# Recognition of PaaD by a designed nanobody

The target was the phenylacetic acid degradation protein PaaD from Alphaproteobacteria.

Target sequence: MENKVTVKQCANALLRNDSCTKNMGIELISVDEGQSVMQMKVRDDMLNGHNTAHGGMIFTLADSALAVACNSYNLPNVAEFCTINFLNPAYMDDILTAHATEVHQQGRNGLYDIHVFNQDKLKIAEFRGKTRQIKGQLVKTD

Starting nanobody, numbered sequentially along the chain: EVQLVESGGGVVQPGGSLRLSCVASRIPFDYRNMAWYRQTPGNQRDWLATIRRFRPAKYADSVKGRFTVSRDNAKNTVYLQMNSLRPEDTALYYCRDKIFDYWGQGTLVTVSS

Modelled complex:
């Protein structure tokens, strides 16, 4: 039986009570099965001691894109192992966009690439996430 | 700039077959979900099929068993094989990259005697 829950319903269910994403101003731009686009403006309270965007803030943006993409099938998934490479600094007022793409799925294990760009299409970071499906449904269908 | 270019449309008799192609440029095609739609005059575009990299393809009930979607990643191309064509299949056929909402310009299929 094909999944009758839409990708948008899955994303909304995941994000509705996500206070972290809301408080950081991370916004859903687009979602499809195994793919997502998330966006965030770098605020002054997100800066590190070098006056660039804190790596943890960039990580959280990329992680949110992973979460929306891997939960798009209405099968709950959690991050199990993640790596990030910071390629260029981001600055206050930059608009960062993260695009997640499923690059492998086998059994309960998913693998995703996330690329983060600024408003000028400069690549800020590359992130790879390994996900694990857990029991249940994100949106109940009973 | 992403471009999707459909081809392979034409005139065919009922019961005939056609294979449509959609060539994608300037996207990381290998993992992208791609879909086919069709539109008759005065109507909304109807979803027909979606090809996914790591999941089975999905089909609308109206074409299941008659249409088959496939891909050739080396050529950045998605195909729609249409068999047992009916006059009701006459439409403008589009491919779509849904995550960024890119559409081709369409290729016309006419099924008539």
């Amino acid at each position: 039986m094909e999944n009758k829950v839409t990708v948008k319903q899955c994303a909304n269910a995941l994000l509705r009570n996500d206070s972290c994403t809301k408080n950081m101003g991370i916004e859903l731009i687009s979602v499809d099965e195994g793919q997502s686009v998330m966006q965030m403006k770098v605020r002054d309270d997100m800066l590190n001691g070098h006056n660039t965007a804190h790596g943890g803030m960039i990580f959280t943006l990329a992680d949110s894109a992973l979460a929306v993409a891997c939960n798009s099938y209405n099968l709950p998934n959690v991050a199990e192992f993640c790596t990030i490479n910071f390629l260029n600094p981001a600055y206050m007022d930059d608009i960062l966009t993260a695009h997640a793409t499923e690059v492998h799925q086998q059994g309960r294990n998913g693998l995703y690439d996330i690329h983060v760009f600024n408003q000028d299409k400069l690549k800020i970071a590359e992130f790879r996430g390994k996900t694990r499906q857990i029991k249940g449904q994100l949106v109940k269908t009973d | 700039e992403v471009q999707l270019v459909e081809s392979g449309g034409g005139v065919v008799q009922p019961g005939g077959s056609l294979r449509l192609s959609c060539v994608a440029s300037r996207i990381p095609f290998d993992y992208r979900n791609m879909a086919w739609y069709r539109q008759t005059p005065g109507n909304q575009r109807d979803w027909l099929a979606t090809i996914r990299r790591f999941r089975p393809a999905k089909y609308a009930d109206s074409v299941k068993g008659r249409f088959t979607v496939s891909r050739d990643n080396a050529k950045n191309t998605v195909y729609l094989q249409m068999n047992s064509l009916r006059p009701e299949d006459t439409a403008l056929y589009y491919c779509r990259d849904k995550i960024f909402d890119y559409w081709g310009q369409g290729t016309l299929v006419t099924v008539s005697s």

Nothing here was measured, and all structures and effects on binding came from computational prediction.

## 1. Lys58→Arg

The mutant carried Lys58→Arg, and the predicted outcome was essentially no change in affinity. In the nanobody's CDR2, Lys58 had lain against target Glu2 and formed a salt bridge with Glu33, in a target loop. Arginine reproduced these contacts, suggesting that either positive side chain could serve this acidic patch. The starting design remained the baseline.

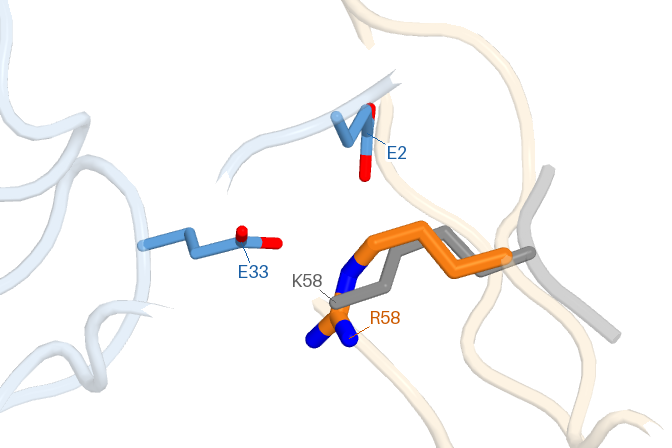
Lys58→Arg beside target Glu2 and Glu33, with the old side chain in gray, the new one in orange and target residues in blue. The close-ups each come from a single predicted structure, whose polar contacts are dashed; only those that persist from model to model count as bonds in the text.

## 2. Asn33→Ile + Arg52→Glu + Ile99→Leu

The short version for Asn33→Ile + Arg52→Glu + Ile99→Leu was likely much worse binding. No reliable pose emerged, leaving only the old contacts as a guide. Asn33 in CDR1 had hydrogen-bonded to target Asp32 and the Glu33 backbone, which an isoleucine side chain cannot do. Arg52 in CDR2 had formed salt bridges with target Glu2 and Glu33, where glutamate would probably be repelled. The change at Ile99, the CDR3 residue lying along the target's Ser30–Val37 segment, was milder. The individual effects could not be separated, and the baseline stood.

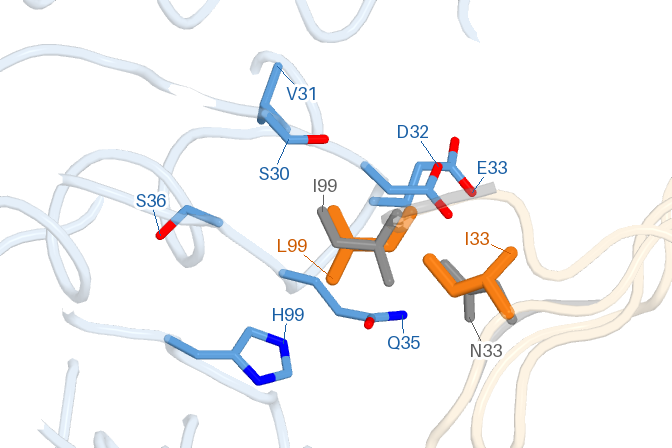
Ile99→Leu and Asn33→Ile laid onto the earlier design's pose, near target Ser30, Val31, Asp32, Glu33 and Gln35.

## 3. Tyr31→Phe + Arg32→Asn + Ile99→Leu

Modelled binding was evaluated for Tyr31→Phe + Arg32→Asn + Ile99→Leu, which neither helped nor hurt appreciably. In CDR1, Tyr31 had rested on target Thr101 and Val103. Phenylalanine kept Thr101, lost Val103 and made a backbone hydrogen bond to target Gln35, as did the binder's Asn33. Arg32 had only grazed target Gln35 and His99, and asparagine grazed Gln35 alone.

Leu99 stayed against target Ser30, Val31, Gln35 and Val37 but gave up Asp32, Ser36 and the backbone hydrogen bond to Ser30. Gains and losses may have cancelled, and none of the mutations was retained.

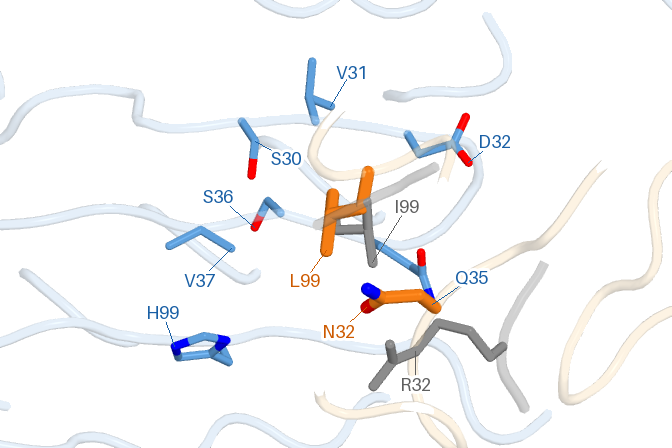
Ile99→Leu and Arg32→Asn with the target's Ser30, Val31, Gln35, Val37 and His99.

## 4. Tyr31→Gln + Arg32→Gly + Lys98→Glu

In terms of predicted binding, Tyr31→Gln + Arg32→Gly + Lys98→Glu was a long step backward from the baseline. The mutant could not be placed on the target with confidence. Glutamine removed the ring that had covered target Thr101 and Val103, and glycine removed a marginal contact while probably loosening CDR1. Lys98 in CDR3 had lain against target Asp32, so glutamate would have brought like charges together. Any of these could have contributed, and the set was discarded.

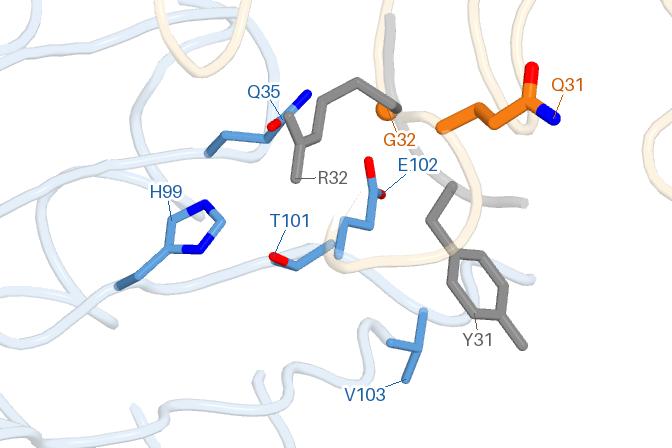
Tyr31→Gln and Arg32→Gly laid onto the earlier design's pose, near target Gln35, His99, Thr101 and Val103.

## 5. Tyr31→Leu + Arg55→Gln + Ile99→Leu

Tyr31→Leu + Arg55→Gln + Ile99→Leu was expected to weaken binding severely, and it yielded no dependable pose. Arg55 in CDR2 had leaned on target Tyr73 and Gln105 and formed a salt bridge with Glu102, which neutral glutamine could not preserve. Leu31 lacked the flat aromatic face of tyrosine. Because Leu99 had been tolerated in mutant 3, suspicion fell on positions 31 and 55, though neither was tested alone. The baseline was unchanged.

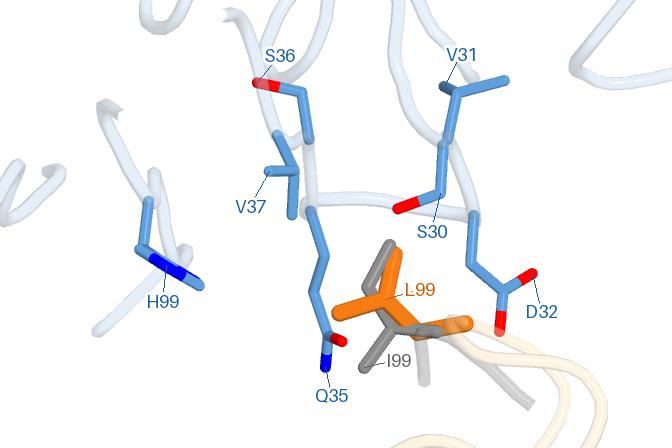
Ile99→Leu beside target Ser30, Val31, Asp32, Gln35, Ser36 and Val37.

## 6. Phe54→Ser

The sole mutation was Phe54→Ser, and the predicted outcome was a gain of affinity. In CDR2, Phe54 had pressed against the target strand from Glu102 to Gln105, whereas serine merely brushed Glu102, Val103 and His104. Other binder residues moved into contact: Phe29 with target His99, Asn33 with Gln35, and Arg53 with Val103, which the binder's Tyr31 released.

The ring may have acted as a wedge on this largely polar strand, and its removal may have let neighbouring residues settle. This mutant became the baseline.

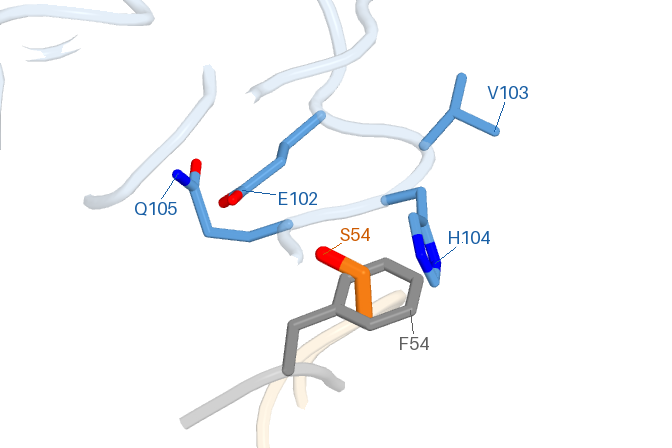
Phe54→Ser facing target Glu102, Val103, His104 and Gln105.

## 7. Ser54→Trp

The short version for Ser54→Trp was likely far worse binding. Where serine had made only light contact, tryptophan lay against target Glu102, Val103 and His104 and hydrogen-bonded to the Val103 backbone. The binder's Tyr31 returned to target Thr101 and Val103, and its Asn33 gained a backbone hydrogen bond to Gln35.

However, binder Phe29 lost target His99 and binder Arg53 lost target Val103, undoing contacts that had arrived with serine. A large ring apparently imposed a less favorable seating despite its own contacts, and Ser54 was kept.

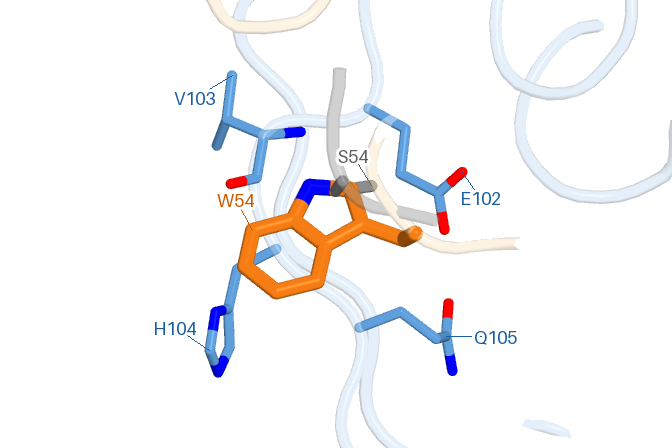
Ser54→Trp along the target strand from Glu102 to Gln105.

## 8. Phe29→Gln + Arg53→Tyr + Phe100→Met

Computed binding was evaluated for Phe29→Gln + Arg53→Tyr + Phe100→Met, which hurt it. Phe29 in CDR1 and Phe100 in CDR3 had both touched target His99, with Phe100 also covering Val37. Gln29 made no lasting contact, and Met100 only skimmed Val37. In CDR2, Tyr53 preserved the contact with target Val103 but lacked arginine's charge. The loss could have reflected that missing charge, the uncovering of His99 or both, and the mutant was set aside.

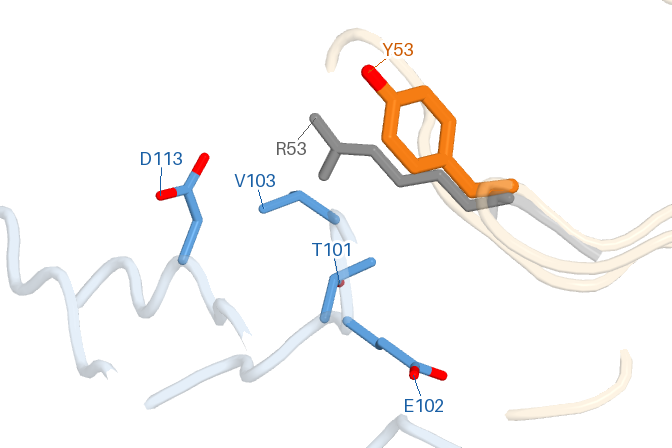
Arg53→Tyr near target Thr101, Glu102, Val103 and Asp113.

## 9. Arg53→Pro + Ser54→Tyr + Ile99→Leu

In terms of predicted binding, Arg53→Pro + Ser54→Tyr + Ile99→Leu was a step back from the baseline. Proline lost the contact of Arg53 with target Val103. Tyr54 lay on target Val103 and His104 and hydrogen-bonded to the Val103 backbone. Leu99 kept most of isoleucine's contacts, including the backbone bond to target Ser30, but lost Asp32.

As with Trp54, binder Tyr31 moved onto target Thr101 and Val103 while binder Phe29 left His99. This resemblance again suggested a cost of bulk at position 54, although proline might also have distorted CDR2. The baseline was retained.

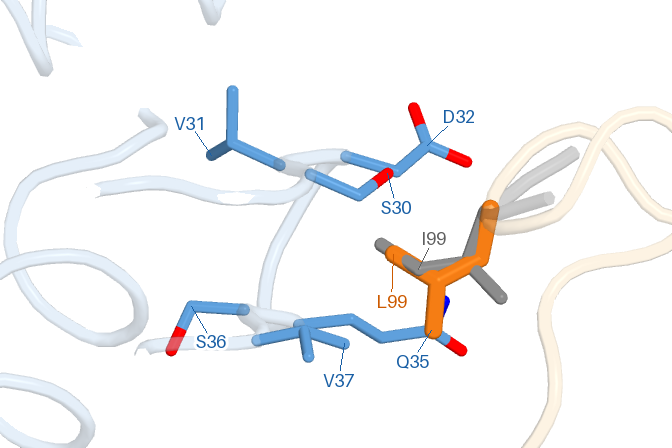
Ile99→Leu with target Ser30, Val31, Asp32, Gln35 and Val37.

## 10. Asn33→Ser

Asn33→Ser was expected to weaken binding. The binder's Asn33 had rested against target Gln35 and hydrogen-bonded to Asp32, Gln35 and the Glu33 backbone. Serine kept only the bond to Gln35. An amide can donate and accept hydrogen bonds through separate atoms, and the shorter hydroxyl side chain probably could not span the same partners. Asparagine stayed.

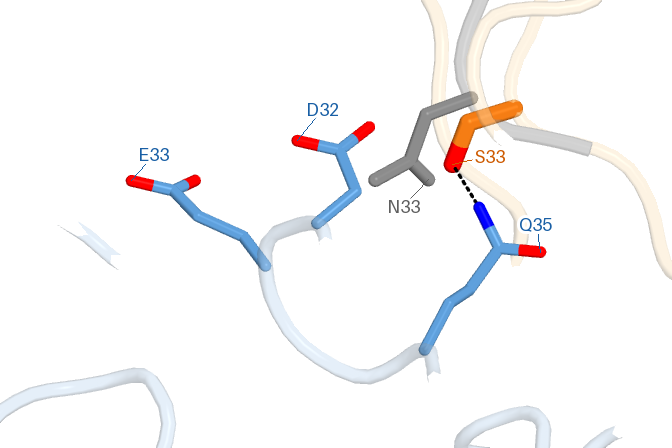
Asn33→Ser beside target Asp32, Glu33 and Gln35.

## 11. Asp30→Gly + Arg32→Asn + Ile99→Leu

The mutant combined Asp30→Gly + Arg32→Asn + Ile99→Leu, and the predicted outcome was a gain of affinity. CDR1 position 30 had no persistent target contact before or after, and Asn32, like arginine, only grazed target Gln35. Leu99 lost target Asp32 but held Ser30, Val31, Gln35 and Val37, including the backbone bond to Ser30. Elsewhere in the binder, Asn33 gained a backbone hydrogen bond to target Gln35, and Ser54 settled against Val103.

The mutated residues' own contacts did not explain the gain. Glycine may have allowed CDR1 to adjust, but it could not be credited alone: mutant 3, which shared Asn32 and Leu99, also differed at positions 31 and 54. All three mutations entered the baseline.

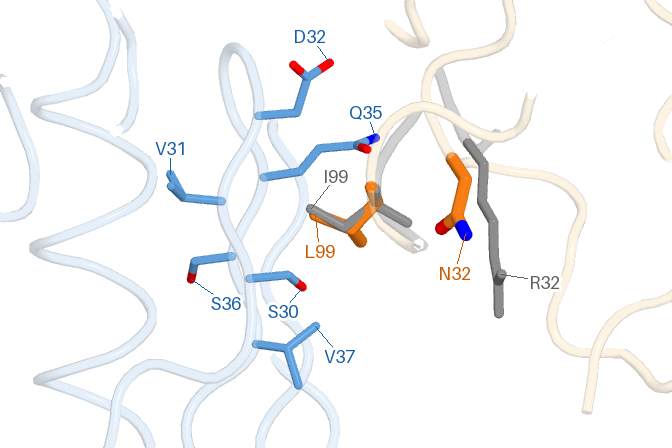
Ile99→Leu and Arg32→Asn near target Ser30, Val31, Asp32, Gln35 and Val37.

## 12. Asn33→Tyr

The short version for Asn33→Tyr was likely much poorer binding, with no credible pose. The binder's asparagine had been hydrogen-bonded to target Asp32, Glu33 and Gln35, and a phenol ring was probably too large to fit there or to reproduce that geometry. Together with the serine result, this suggested that the site needed both the size and the polarity of a compact amide. Asn33 was kept.

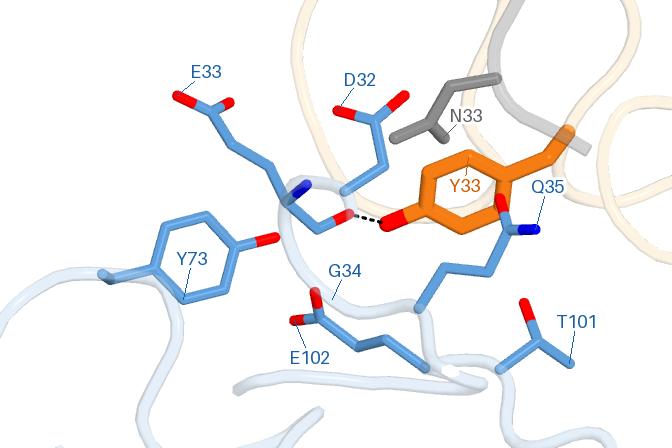
Asn33→Tyr with the target's Asp32, Glu33, Gly34 and Gln35.

## 13. Phe29→Tyr

Predicted binding was evaluated for Phe29→Tyr, which made little difference either way. In the current baseline, the binder's Phe29 no longer had a stable target contact. Tyrosine reached target His99 and His115, but binder Arg55 lost its hydrogen bond to target Gln105. The new contacts may have been worth little or been offset by that loss, and the mutation was not adopted.

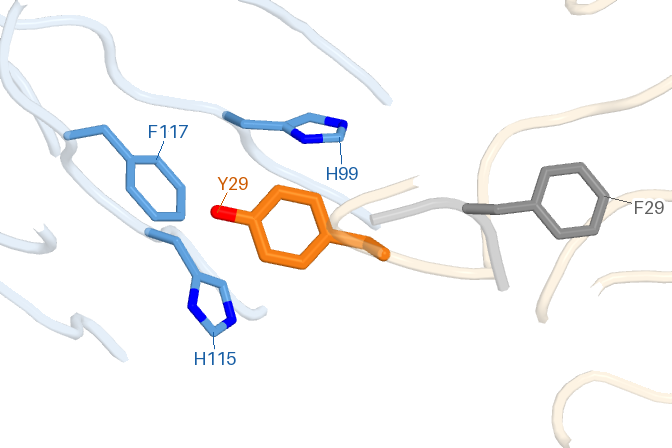
Phe29→Tyr near target His99, His115 and Phe117, with the old binder laid onto the new pose.

## 14. Met34→Lys

In terms of modelled binding, Met34→Lys was neither a gain nor a loss relative to the baseline. Neither side chain at this binder position engaged the target, although binder Ser54 slipped away from target Val103. This position usually points into an antibody domain's core, so a charge there could carry a folding cost that the comparison did not reveal. Methionine remained.

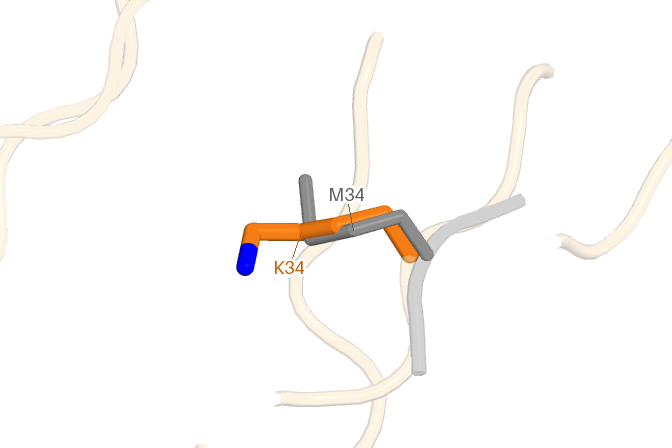
Met34→Lys, with no target residue close enough to be drawn.

## 15. Phe100→Val

Phe100→Val was expected to leave binding about as it was. The CDR3 ring had covered target Val37 and His99, whereas the shorter valine held neither, and binder Arg55 lost its hydrogen bond to target Gln105. The contacts did not explain why these losses cost so little. The ring was apparently dispensable in this baseline, which also cautioned against blaming Met100 alone for mutant 8. With no gain predicted, Phe100 stayed.

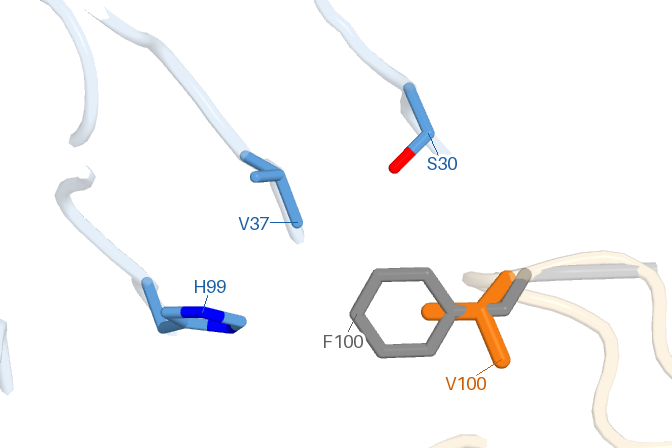
Phe100→Val beside target Ser30, Val37 and His99.

## 16. Phe29→Tyr + Tyr31→Ile + Lys58→Glu

The mutant carried Phe29→Tyr + Tyr31→Ile + Lys58→Glu, and the predicted outcome was a loss of affinity. Tyr29 reached target His99, His115 and Phe117, but Ile31 lost the backbone hydrogen bond that Tyr31 had made to target Gln35. Glu58 replaced a salt bridge to target Glu33 with a close approach of like charges, and binder Arg53 lost its salt bridge to target Asp113.

Since Tyr29 alone had been neutral, the charge reversal and the change at position 31 were the likelier causes, in unknown proportion. The mutant was not carried forward.

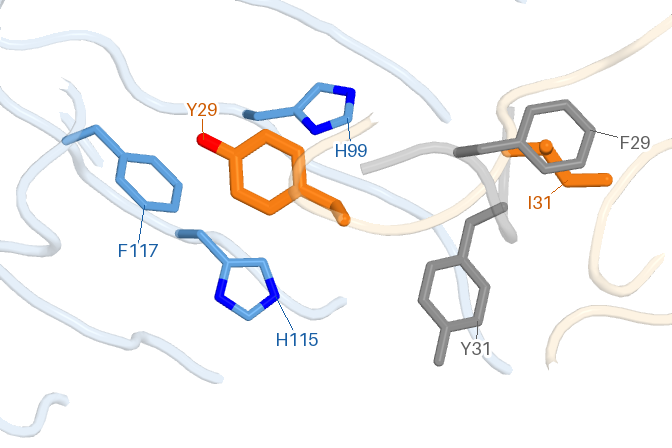
Phe29→Tyr and Tyr31→Ile near target His99, His115 and Phe117, with the old binder laid onto the new pose.

## The final design and the target's preferences

The best design was mutant 11, which differed from the start by Asp30→Gly + Arg32→Asn + Phe54→Ser + Ile99→Leu. It was predicted to bind far better than the starting nanobody, with moderate confidence in the modelled interface.

Final sequence: EVQLVESGGGVVQPGGSLRLSCVASRIPFGYNNMAWYRQTPGNQRDWLATIRRSRPAKYADSVKGRFTVSRDNAKNTVYLQMNSLRPEDTALYYCRDKLFDYWGQGTLVTVSS

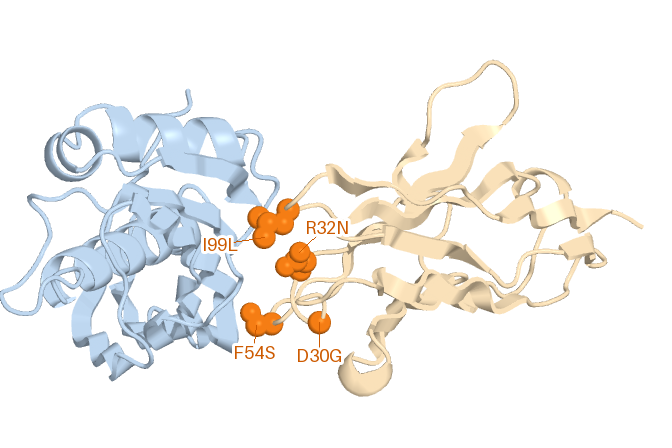
The final complex, with the target in pale blue, the binder in pale orange and side chains that differ from the start as orange spheres.

The predictions favored a compact amide at binder position 33, hydrogen-bonded to target Asp32, Glu33 and Gln35, and a small residue at position 54, facing target Glu102 and Val103. These were the best-supported preferences, because single mutations tested both.

They also favored positive charges opposite the target's acidic residues. Binder Arg52 and Lys58 paired with Glu33, Arg53 with Asp113, Arg55 with Glu102, and Lys98 with Asp32. Arginine served equally at position 58, and every mutant that removed one of these charges fared worse, though always alongside other mutations.

At binder position 99, a branched aliphatic side chain, leucine or isoleucine, suited the surface formed by target Ser30, Val31, Gln35 and Val37. An aromatic residue appeared preferable at binder position 31, on evidence from combined mutations only, while positions 29 and 100 tolerated the single changes tried. Above all, the predictions argued against replacing Asn33, placing a large ring at position 54, or presenting acidic side chains to target Asp32 and Glu33.